The target is an Hpt domain-containing protein from Erythrobacteraceae; the sequence may be one domain of it. Hpt domains typically relay phosphate groups in bacterial signalling. The binder is a nanobody of 122 residues. Nothing here has been made or tested in a laboratory: structures and binding effects alike are computed.

Target sequence: MRMLPRSLDTALATAVGPDPALHRELRDALLESVERQVDLLRQARGDAHWYTVSARIRGLAVSFMDEDLTTVADAALLSAPGEPVVIDELTRWIEQTREEPIPG
Starting binder: QVQLVESGGGLVQAGASLRLSCAASGSTGGATIIAMGWYRQAPGKQRELVAAILDKSGRANYADSVKGRFTISRDRAKNMVYLQMNSLKPEDTAVYYCNFMFLSDFAARDSWGQGTQVTVSS

Here is the predicted structure of the unmutated complex.
Amino acid sequence: MRMLPRSLDTALATAVGPDPALHRELRDALLESVERQVDLLRQARGDAHWYTVSARIRGLAVSFMDEDLTTVADAALLSAPGEPVVIDELTRWIEQTREEPIPG
Amino acid sequence: QVQLVESGGGLVQAGASLRLSCAASGSTGGATIIAMGWYRQAPGKQRELVAAILDKSGRANYADSVKGRFTISRDRAKNMVYLQMNSLKPEDTAVYYCNFMFLSDFAARDSWGQGTQVTVSS
Repeated sequence: MRMLPRSLDTALATAVGPDPALHRELRDALLESVERQVDLLRQARGDAHWYTVSARIRGLAVSFMDEDLTTVADAALLSAPGEPVVIDELTRWIEQTREEPIPG
Repeated sequence: QVQLVESGGGLVQAGASLRLSCAASGSTGGATIIAMGWYRQAPGKQRELVAAILDKSGRANYADSVKGRFTISRDRAKNMVYLQMNSLKPEDTAVYYCNFMFLSDFAARDSWGQGTQVTVSS
């Protein structure tokens, strides 16, 4: 269990106010984009694909102020292409973010 | 490049109504609109959220100070957002800015209008 609110949740409240239904819709939009990029990352056919897609994930993470996702994306940019630890971490982030209870 | 243009501001008496409009034009570069909002900034104060509306669902949120008096709406076909402001009070005096949030495969970004003045005299 997280001891502090995620920075993602704080950024969403700042952007659209505290209504949890609004947060769910924006969180779902972020998840859809990250899932598309992680699927591309699993299929990367060369170094250029790996680093390009990793940079996209980082851009999404920074845009939503998600520190956990930024950390994993930075690890991807510093890893050898195809690194299974990075793929596992991204998959866990998706699962955790999708499963998080909607407040209220 | 997206350009946002607000209109509908003006000087009115307390109790009057105004309707603000904001049009988005130009290229989104393949990004989609996910949220729109109205913010306001009174002299000497920080910019504050007045209302936000999500593009897909149309669900809206309002600052407590405007609930029941203001209504945000959007027209998805025209890339427009509106703010109907009823029962205006002197404390609603501010520059009102519209904001569109766009999402692409690699970022979310805000675009802001230049603002429209609303002045409510007692």

Numbers run sequentially along each chain as shown, not by an antibody scheme. The target site is mostly helical. Its apolar residues include V16, A21, L22, L26, A29, L60 and F64; charged ones include E25, R36 and R56, and a short loop holds G17, P18 and D19. Each round tests one or more swaps on the working design, which is at first the starting binder.

True or false: L54->M makes the nanobody a weaker binder of the target? In CDR2, L54 packs against the target's L22, E25 and L26.
Prediction: False; it becomes a stronger binder, and M54 joins the working design. M54 keeps all three contacts, while K56 nearby loses a backbone H-bond to E25. The contacts don't explain the gain; methionine's flexible, apolar chain possibly settles better here.

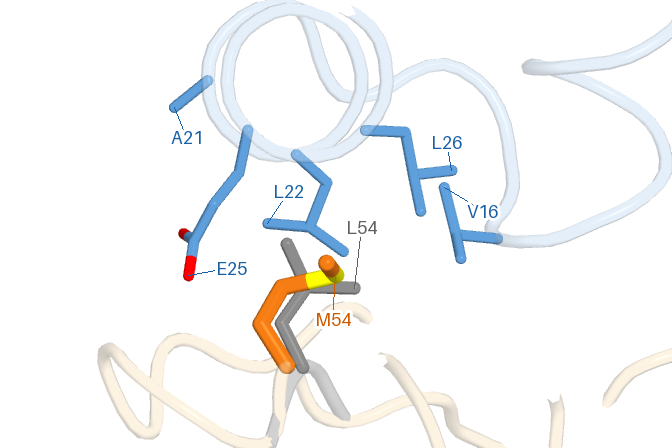
Close-up of L54->M, with the old side chain gray, the new one orange and target residues V16, A21, L22, E25 and L26 blue. Only one of the repeated predictions is pictured each time, with dashes for its possible hydrogen bonds; only those that persist from model to model count as bonds in the text.

Is the interaction with the target likely to be reinforced by S57->P + S104->R? S57, in CDR2, H-bonds to the target's E25 through both backbone and side chain. S104, in CDR3, only grazes S33 and L60.
Prediction: No, it is likely badly undermined, and both swaps are dropped. The variant has no reliable modelled pose, so its new contacts are unknown. Proline lacks serine's hydroxyl, which may contribute, but the two swaps can't be separated.

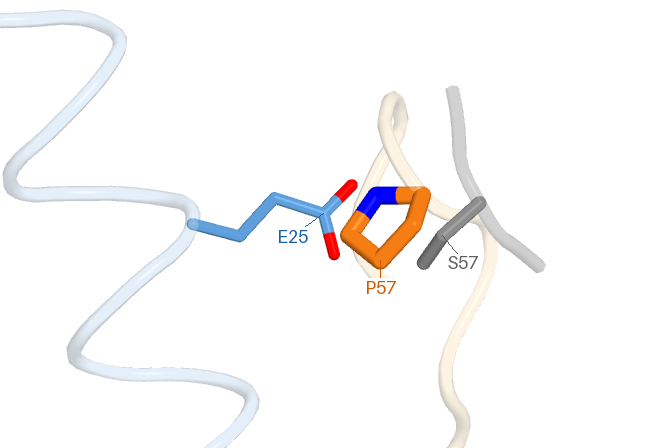
S57->P laid onto the earlier design's pose, near target residue E25.

True or false: compared with the working design, I34->V changes binding to the target very little? I34, in CDR1, packs on the target's L26.
Prediction: False; binding deteriorates, and I34 stays. V34 still packs on L26, so the contact list doesn't show why. Valine is smaller, and perhaps fills the space less well.

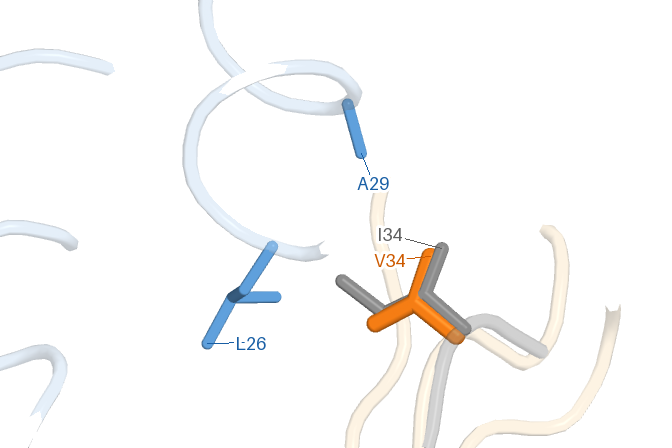
Close-up of I34->V beside target residues L26 and A29.

Will L103->M + A108->P let the binder engage the target more strongly? Both positions are in CDR3. L103 packs on the target's A29 and F64; A108 packs on F64 and makes a backbone H-bond to S63.
Prediction: No, less strongly, so neither swap is kept. The modelled pose shifts. M103 adds L60 to its contacts, and P108 packs on L8, L26 and F64 but loses the S63 bond. Elsewhere, L49 and A52 come away from V16. Proline's limited backbone H-bonding may play a part, though the pair can't be untangled.

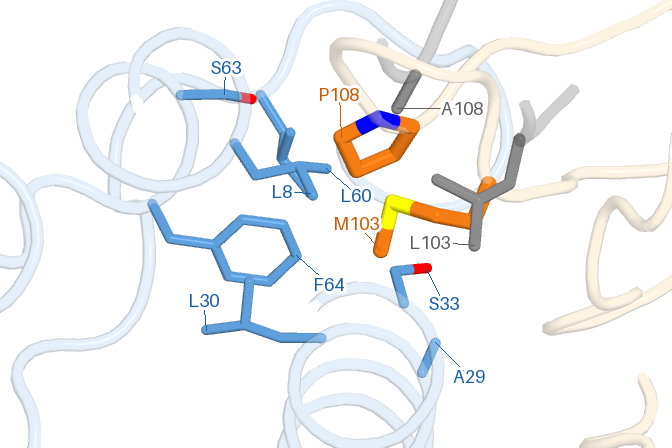
Close-up of L103->M + A108->P, with target residues L8, A29, L30, S33, L60, S63 and F64.

What is the expected binding outcome of S104->V + A107->Y relative to the working design? In CDR3, S104 brushes the target's S33 and L60, and A107 brushes G59, L60 and S63.
Prediction: Likely severely impaired; the working design stands. No trustworthy pose emerges, so no new contacts can be read. Tyrosine's bulk in place of a small alanine is one possible cause.

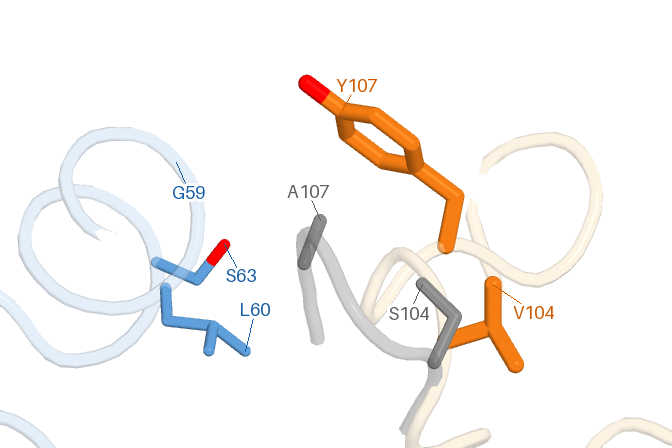
S104->V + A107->Y laid onto the earlier design's pose, near target residues G59, L60 and S63.

True or false: A52->L + S104->N makes the nanobody a weaker binder? A52, in CDR2, packs on the target's V16, while S104 grazes S33 and L60.
Prediction: True, it becomes much weaker, and both swaps are discarded. L52 only skims V16 and L22, and N104 touches what S104 did. Y39 also loses its side-chain H-bond to the backbone of A15, and N61 its packing on D19. Leucine's extra bulk may disturb this close-packed spot.

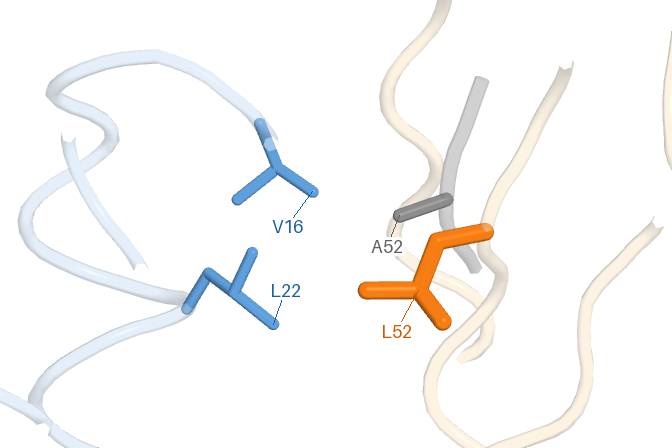
Close-up of A52->L beside target residues V16 and L22.

Is binding likely to be reinforced by L103->Y? L103 packs on the target's A29 and F64.
Prediction: No, it is likely strongly undermined, and L103 stays. The model gives no dependable pose for Y103. Tyrosine is larger and more polar than leucine, which may suit this apolar contact poorly.

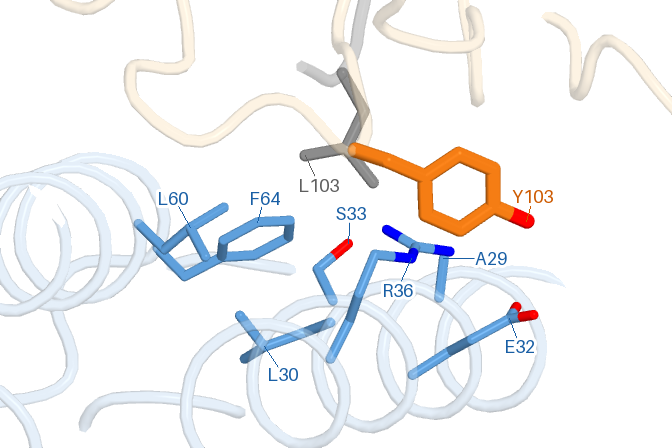
Close-up of L103->Y, with target residues A29, L30, E32, S33, R36, L60 and F64.

True or false: F106->T leaves binding to the target much as it is in the working design? F106, in CDR3, packs on the target's R56 and shares a backbone-backbone H-bond with L60.
Prediction: False; binding deteriorates, and F106 remains. T106 keeps both listed contacts, so they don't explain the loss. Threonine has no aromatic ring, and probably covers R56 less fully.

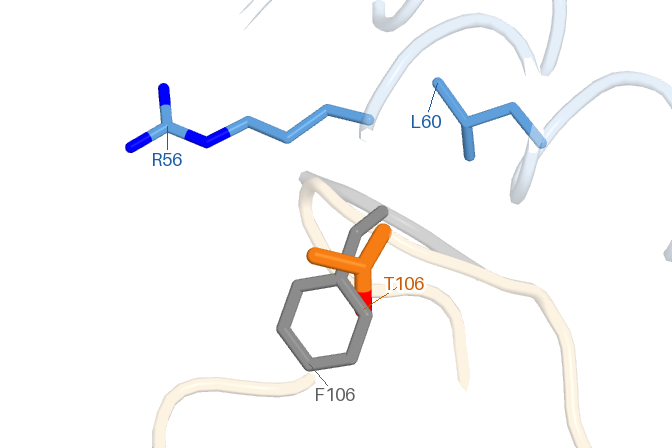
Close-up of F106->T beside target residues R56 and L60.

Will L103->R + A107->N + A108->L let the binder hold the target more strongly? L103 packs on the target's A29 and F64, A107 grazes G59, L60 and S63, and A108 packs on F64 with a backbone H-bond to S63.
Prediction: No, far less strongly; all three swaps are rejected. R103 gains a salt bridge with E32 and H-bonds to S33 and the backbone of A29, yet gives up F64. N107 and L108 keep the old contacts, while S57 loses its backbone H-bond to E25. The new polar contacts apparently don't make up for what the trio costs.

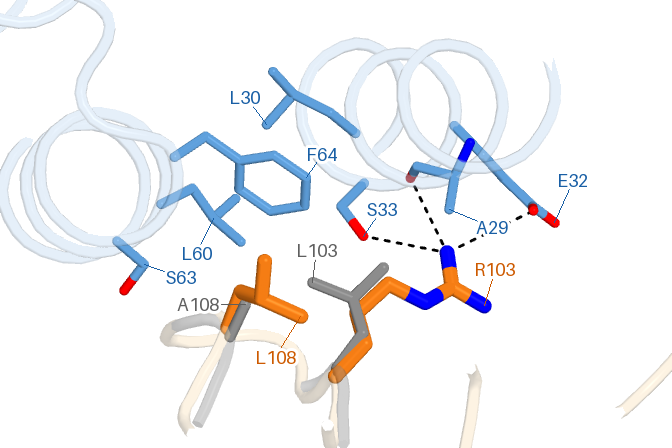
Close-up of L103->R + A108->L, with target residues A29, L30, E32, S33, L60, S63 and F64.

What is the expected outcome of I34->T + D105->E + A107->R relative to the working design? I34 packs on the target's L26, D105 in CDR3 forms a salt bridge with R36, and A107 grazes G59, L60 and S63.
Prediction: Likely heavily impaired, so nothing changes in the working design. No pose is reliable enough to show new contacts. Glutamate keeps the negative charge of D105, so the more polar T34 or the bulky, charged R107 may matter more; the round can't tell.

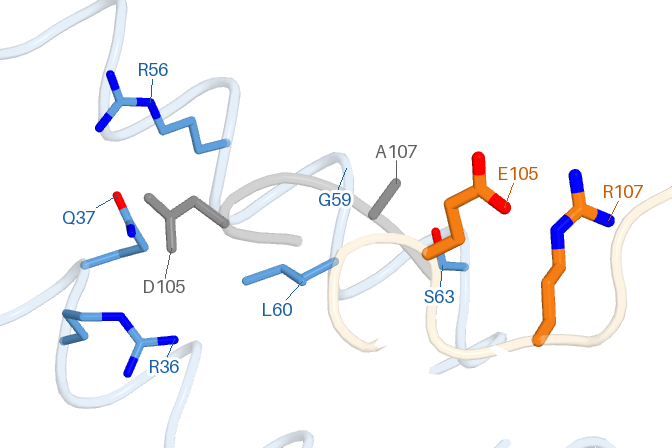
D105->E + A107->R laid onto the earlier design's pose, near target residues R36, Q37, R56, G59, L60 and S63.

True or false: M54->K + A107->V makes the nanobody a weaker binder? M54 packs on the target's L22, E25 and L26, and A107 grazes G59, L60 and S63.
Prediction: True, much weaker; M54 and A107 both stay. The modelled pose is too uncertain to read. Lysine could in principle attract E25, but its charge probably sits badly against L22 and L26.

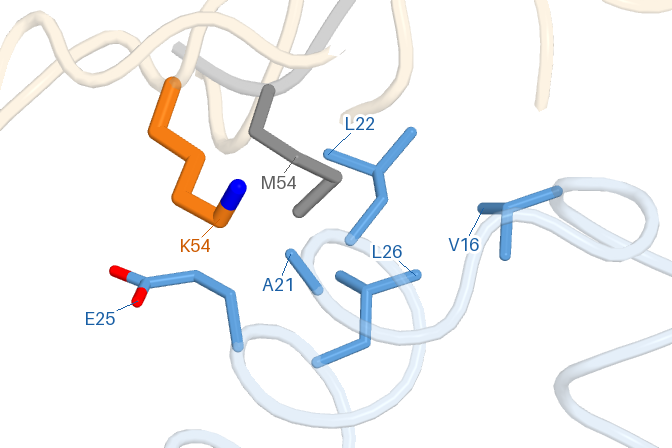
Close-up of M54->K, with target residues V16, A21, L22, E25 and L26.

Is the interaction likely to be reinforced by D55->S + F106->Y + R109->T? F106 packs on the target's R56 and pairs with L60 through the backbone. D55 in CDR2 and R109 in CDR3 have no steady target contact.
Prediction: Yes, likely reinforced, and all three swaps enter the working design. Y106 keeps both of F106's contacts, and S55 and T109 still make none. Tyrosine retains the aromatic ring and adds a polar hydroxyl, which may help, but the gain can't be assigned to any one swap.

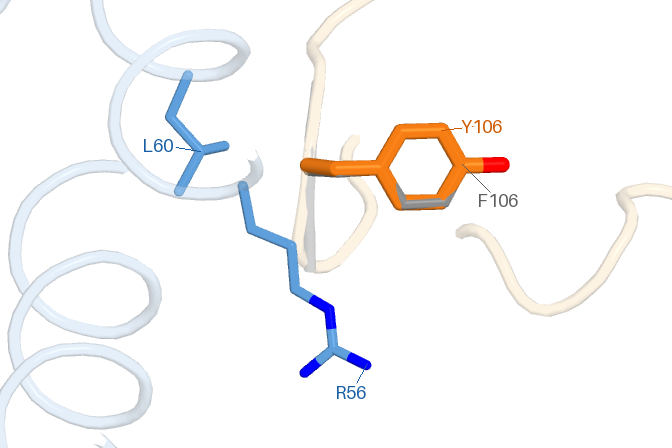
Close-up of F106->Y beside target residues R56 and L60.

True or false: R59->Y + S104->V + Y106->D barely alters binding relative to the working design? R59, in CDR2, packs on the target's A21 and L22, S104 grazes S33 and L60, and Y106 packs on R56 and pairs with L60.
Prediction: False; binding deteriorates sharply, and the trio is dropped. The pose shifts: Y59 keeps only A21, V104 grazes L60, and D106 swaps its old contacts for a backbone H-bond to S63. L49 and A52 also leave V16. Losing the aromatic ring at 106 may contribute, though no single swap can be blamed.

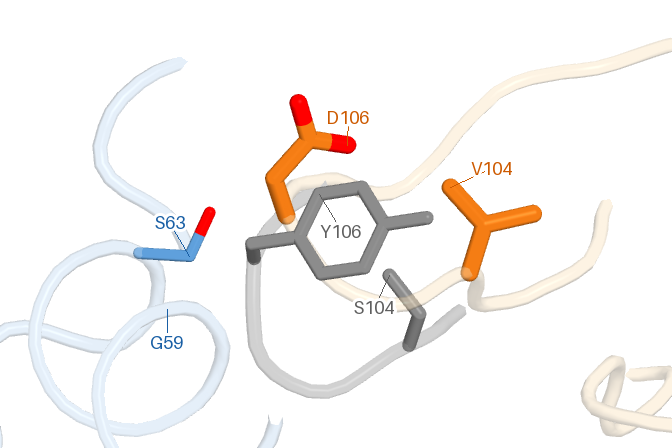
S104->V + Y106->D, with the old binder laid onto the new pose, near target residues G59 and S63.

Will N61->G + M101->V let the binder engage the target more strongly? N61, in CDR2, makes a side-chain H-bond to the backbone of the target's V16 and packs on D19. M101, in CDR3, grazes A15 and L26.
Prediction: No, less strongly, so N61 and M101 remain. G61 merely skims D19 and L22, and V101 has no steady contact. Glycine has no side chain to replace the lost H-bond, a likely part of the cost.

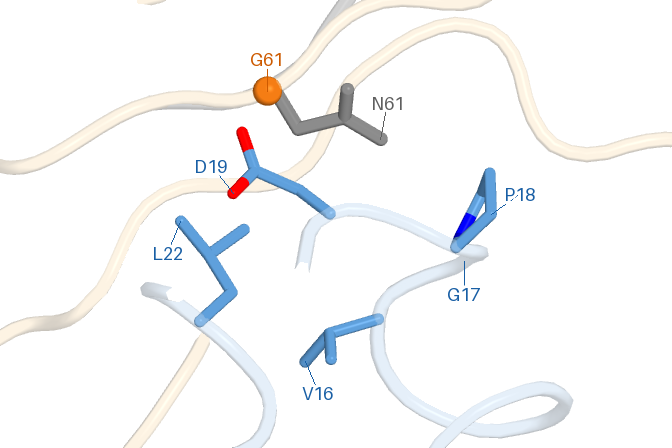
Close-up of N61->G, with target residues V16, G17, P18, D19 and L22.

What is the expected outcome of I34->V + A35->V relative to the working design? I34 packs on the target's L26, and its CDR1 neighbour A35 only brushes V16.
Prediction: Likely improved, and both valines are carried forward. V34 keeps L26, V35 now packs on V16 and L26, and M101 packs on L26 too, although Y39 loses its H-bond to the backbone of A15. The added apolar contact from V35 may outweigh that loss. I34->V alone is predicted to hurt in an earlier working design, so the benefit seems to depend on its company.

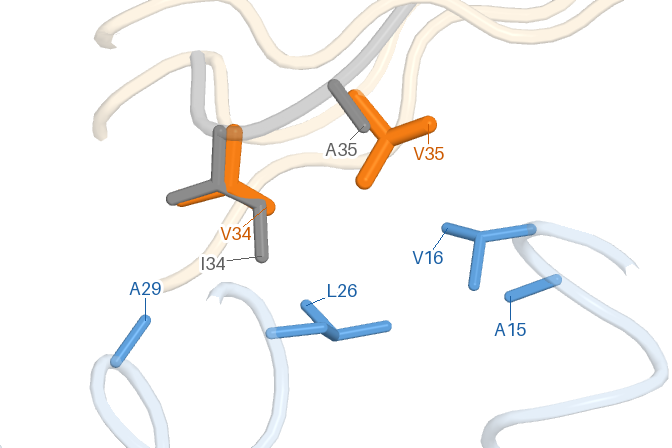
Close-up of I34->V + A35->V, with target residues A15, V16, L26 and A29.

True or false: A108->L makes the nanobody a weaker binder? A108 packs on the target's F64 and makes a backbone H-bond to S63.
Prediction: True, it becomes weaker, and A108 stays. L108 keeps both contacts. Y39 regains its bond to A15 and R59 gains a salt bridge with D19, but M101 loses L26 and D105 loses its packing on Q37. Leucine's larger side chain possibly crowds its surroundings.

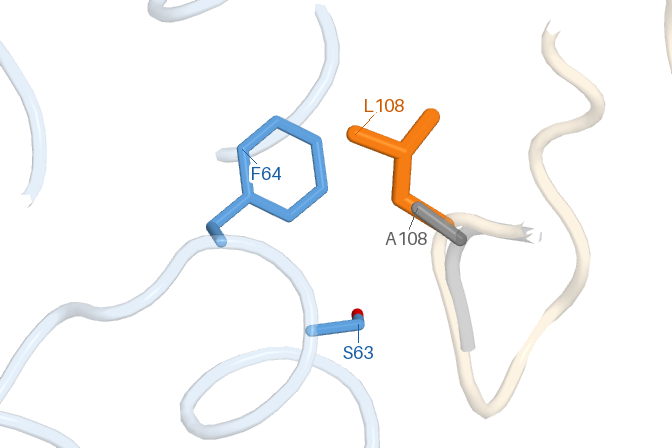
Close-up of A108->L beside target residues S63 and F64.

Is binding likely to be reinforced by S57->G? S57 H-bonds to the target's E25 through both backbone and side chain.
Prediction: No, likely undermined; S57 is retained. G57 has no steady contact, and new packing of R59 on E25 and an H-bond from D105 to Q37 don't rescue the design. The missing hydroxyl is a likely reason.

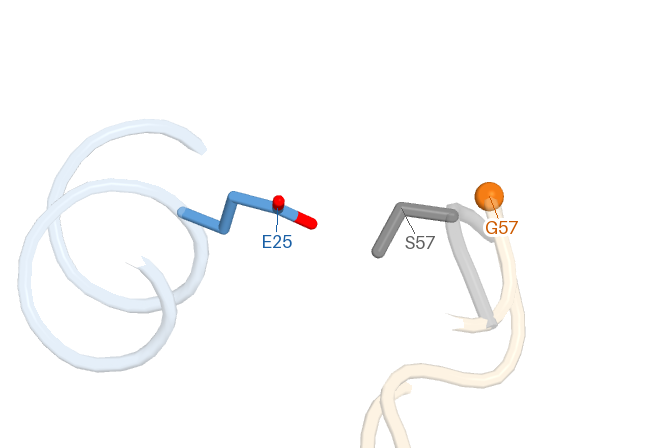
Close-up of S57->G beside target residue E25.

True or false: S104->N + Y106->T changes binding very little compared with the working design? S104 grazes the target's S33 and L60, and Y106 packs on R56 and pairs with L60 through the backbone.
Prediction: False; binding deteriorates, and neither swap is kept. N104 grazes the same residues. T106 keeps the L60 bond but loses R56, while D105 gains an H-bond to Q37. As with F106->T, the absent aromatic ring is a plausible cause.

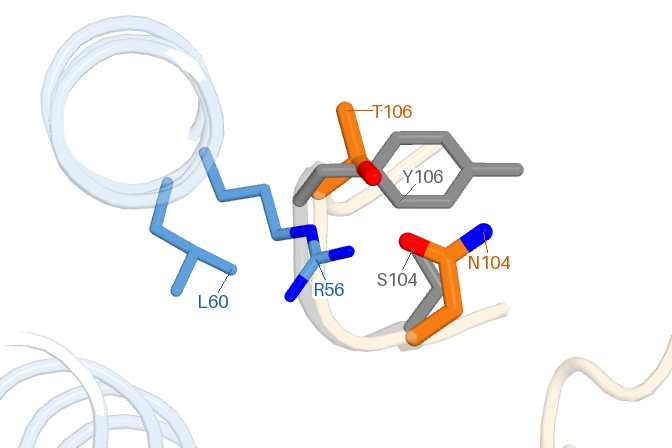
Close-up of S104->N + Y106->T beside target residues R56 and L60.

The best design overall is therefore the one that carries I34->V, A35->V, L54->M, D55->S, F106->Y and R109->T. It is predicted to bind far better than the starting binder, with a confidently modelled interface.

Final binder: QVQLVESGGGLVQAGASLRLSCAASGSTGGATIVVMGWYRQAPGKQRELVAAIMSKSGRANYADSVKGRFTISRDRAKNMVYLQMNSLKPEDTAVYYCNFMFLSDYAATDSWGQGTQVTVSS

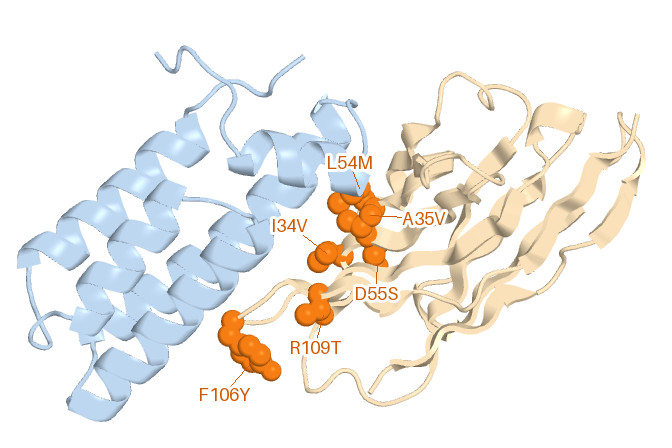
The whole final complex, target pale blue and binder pale orange, with the side chains that differ from the start as orange spheres.

What does this target want from a binder? The predictions favor apolar side chains against its helices: methionine at 54 over L22 and L26, leucine at 103 against A29 and F64, and valines at 34 and 35, taken together, near V16 and L26. An aromatic residue at 106 suits R56; both rounds with threonine there lose, and tyrosine arrives in a winning trio. Polar residues serve at the edges: S57 for E25, N61 for the backbone of V16, and D105 for R36, though D105 is tested only within a trio.

What is best avoided? Every replacement tried at 103 loses, as do proline and leucine at 108, and proline and glycine at 57. Small residues also look preferable at 52, 104 and 107, but there the evidence comes only from combined swaps, so it remains tentative. Extra H-bonds or salt bridges are no guarantee either: R103 gains several in a round that is predicted to fail badly.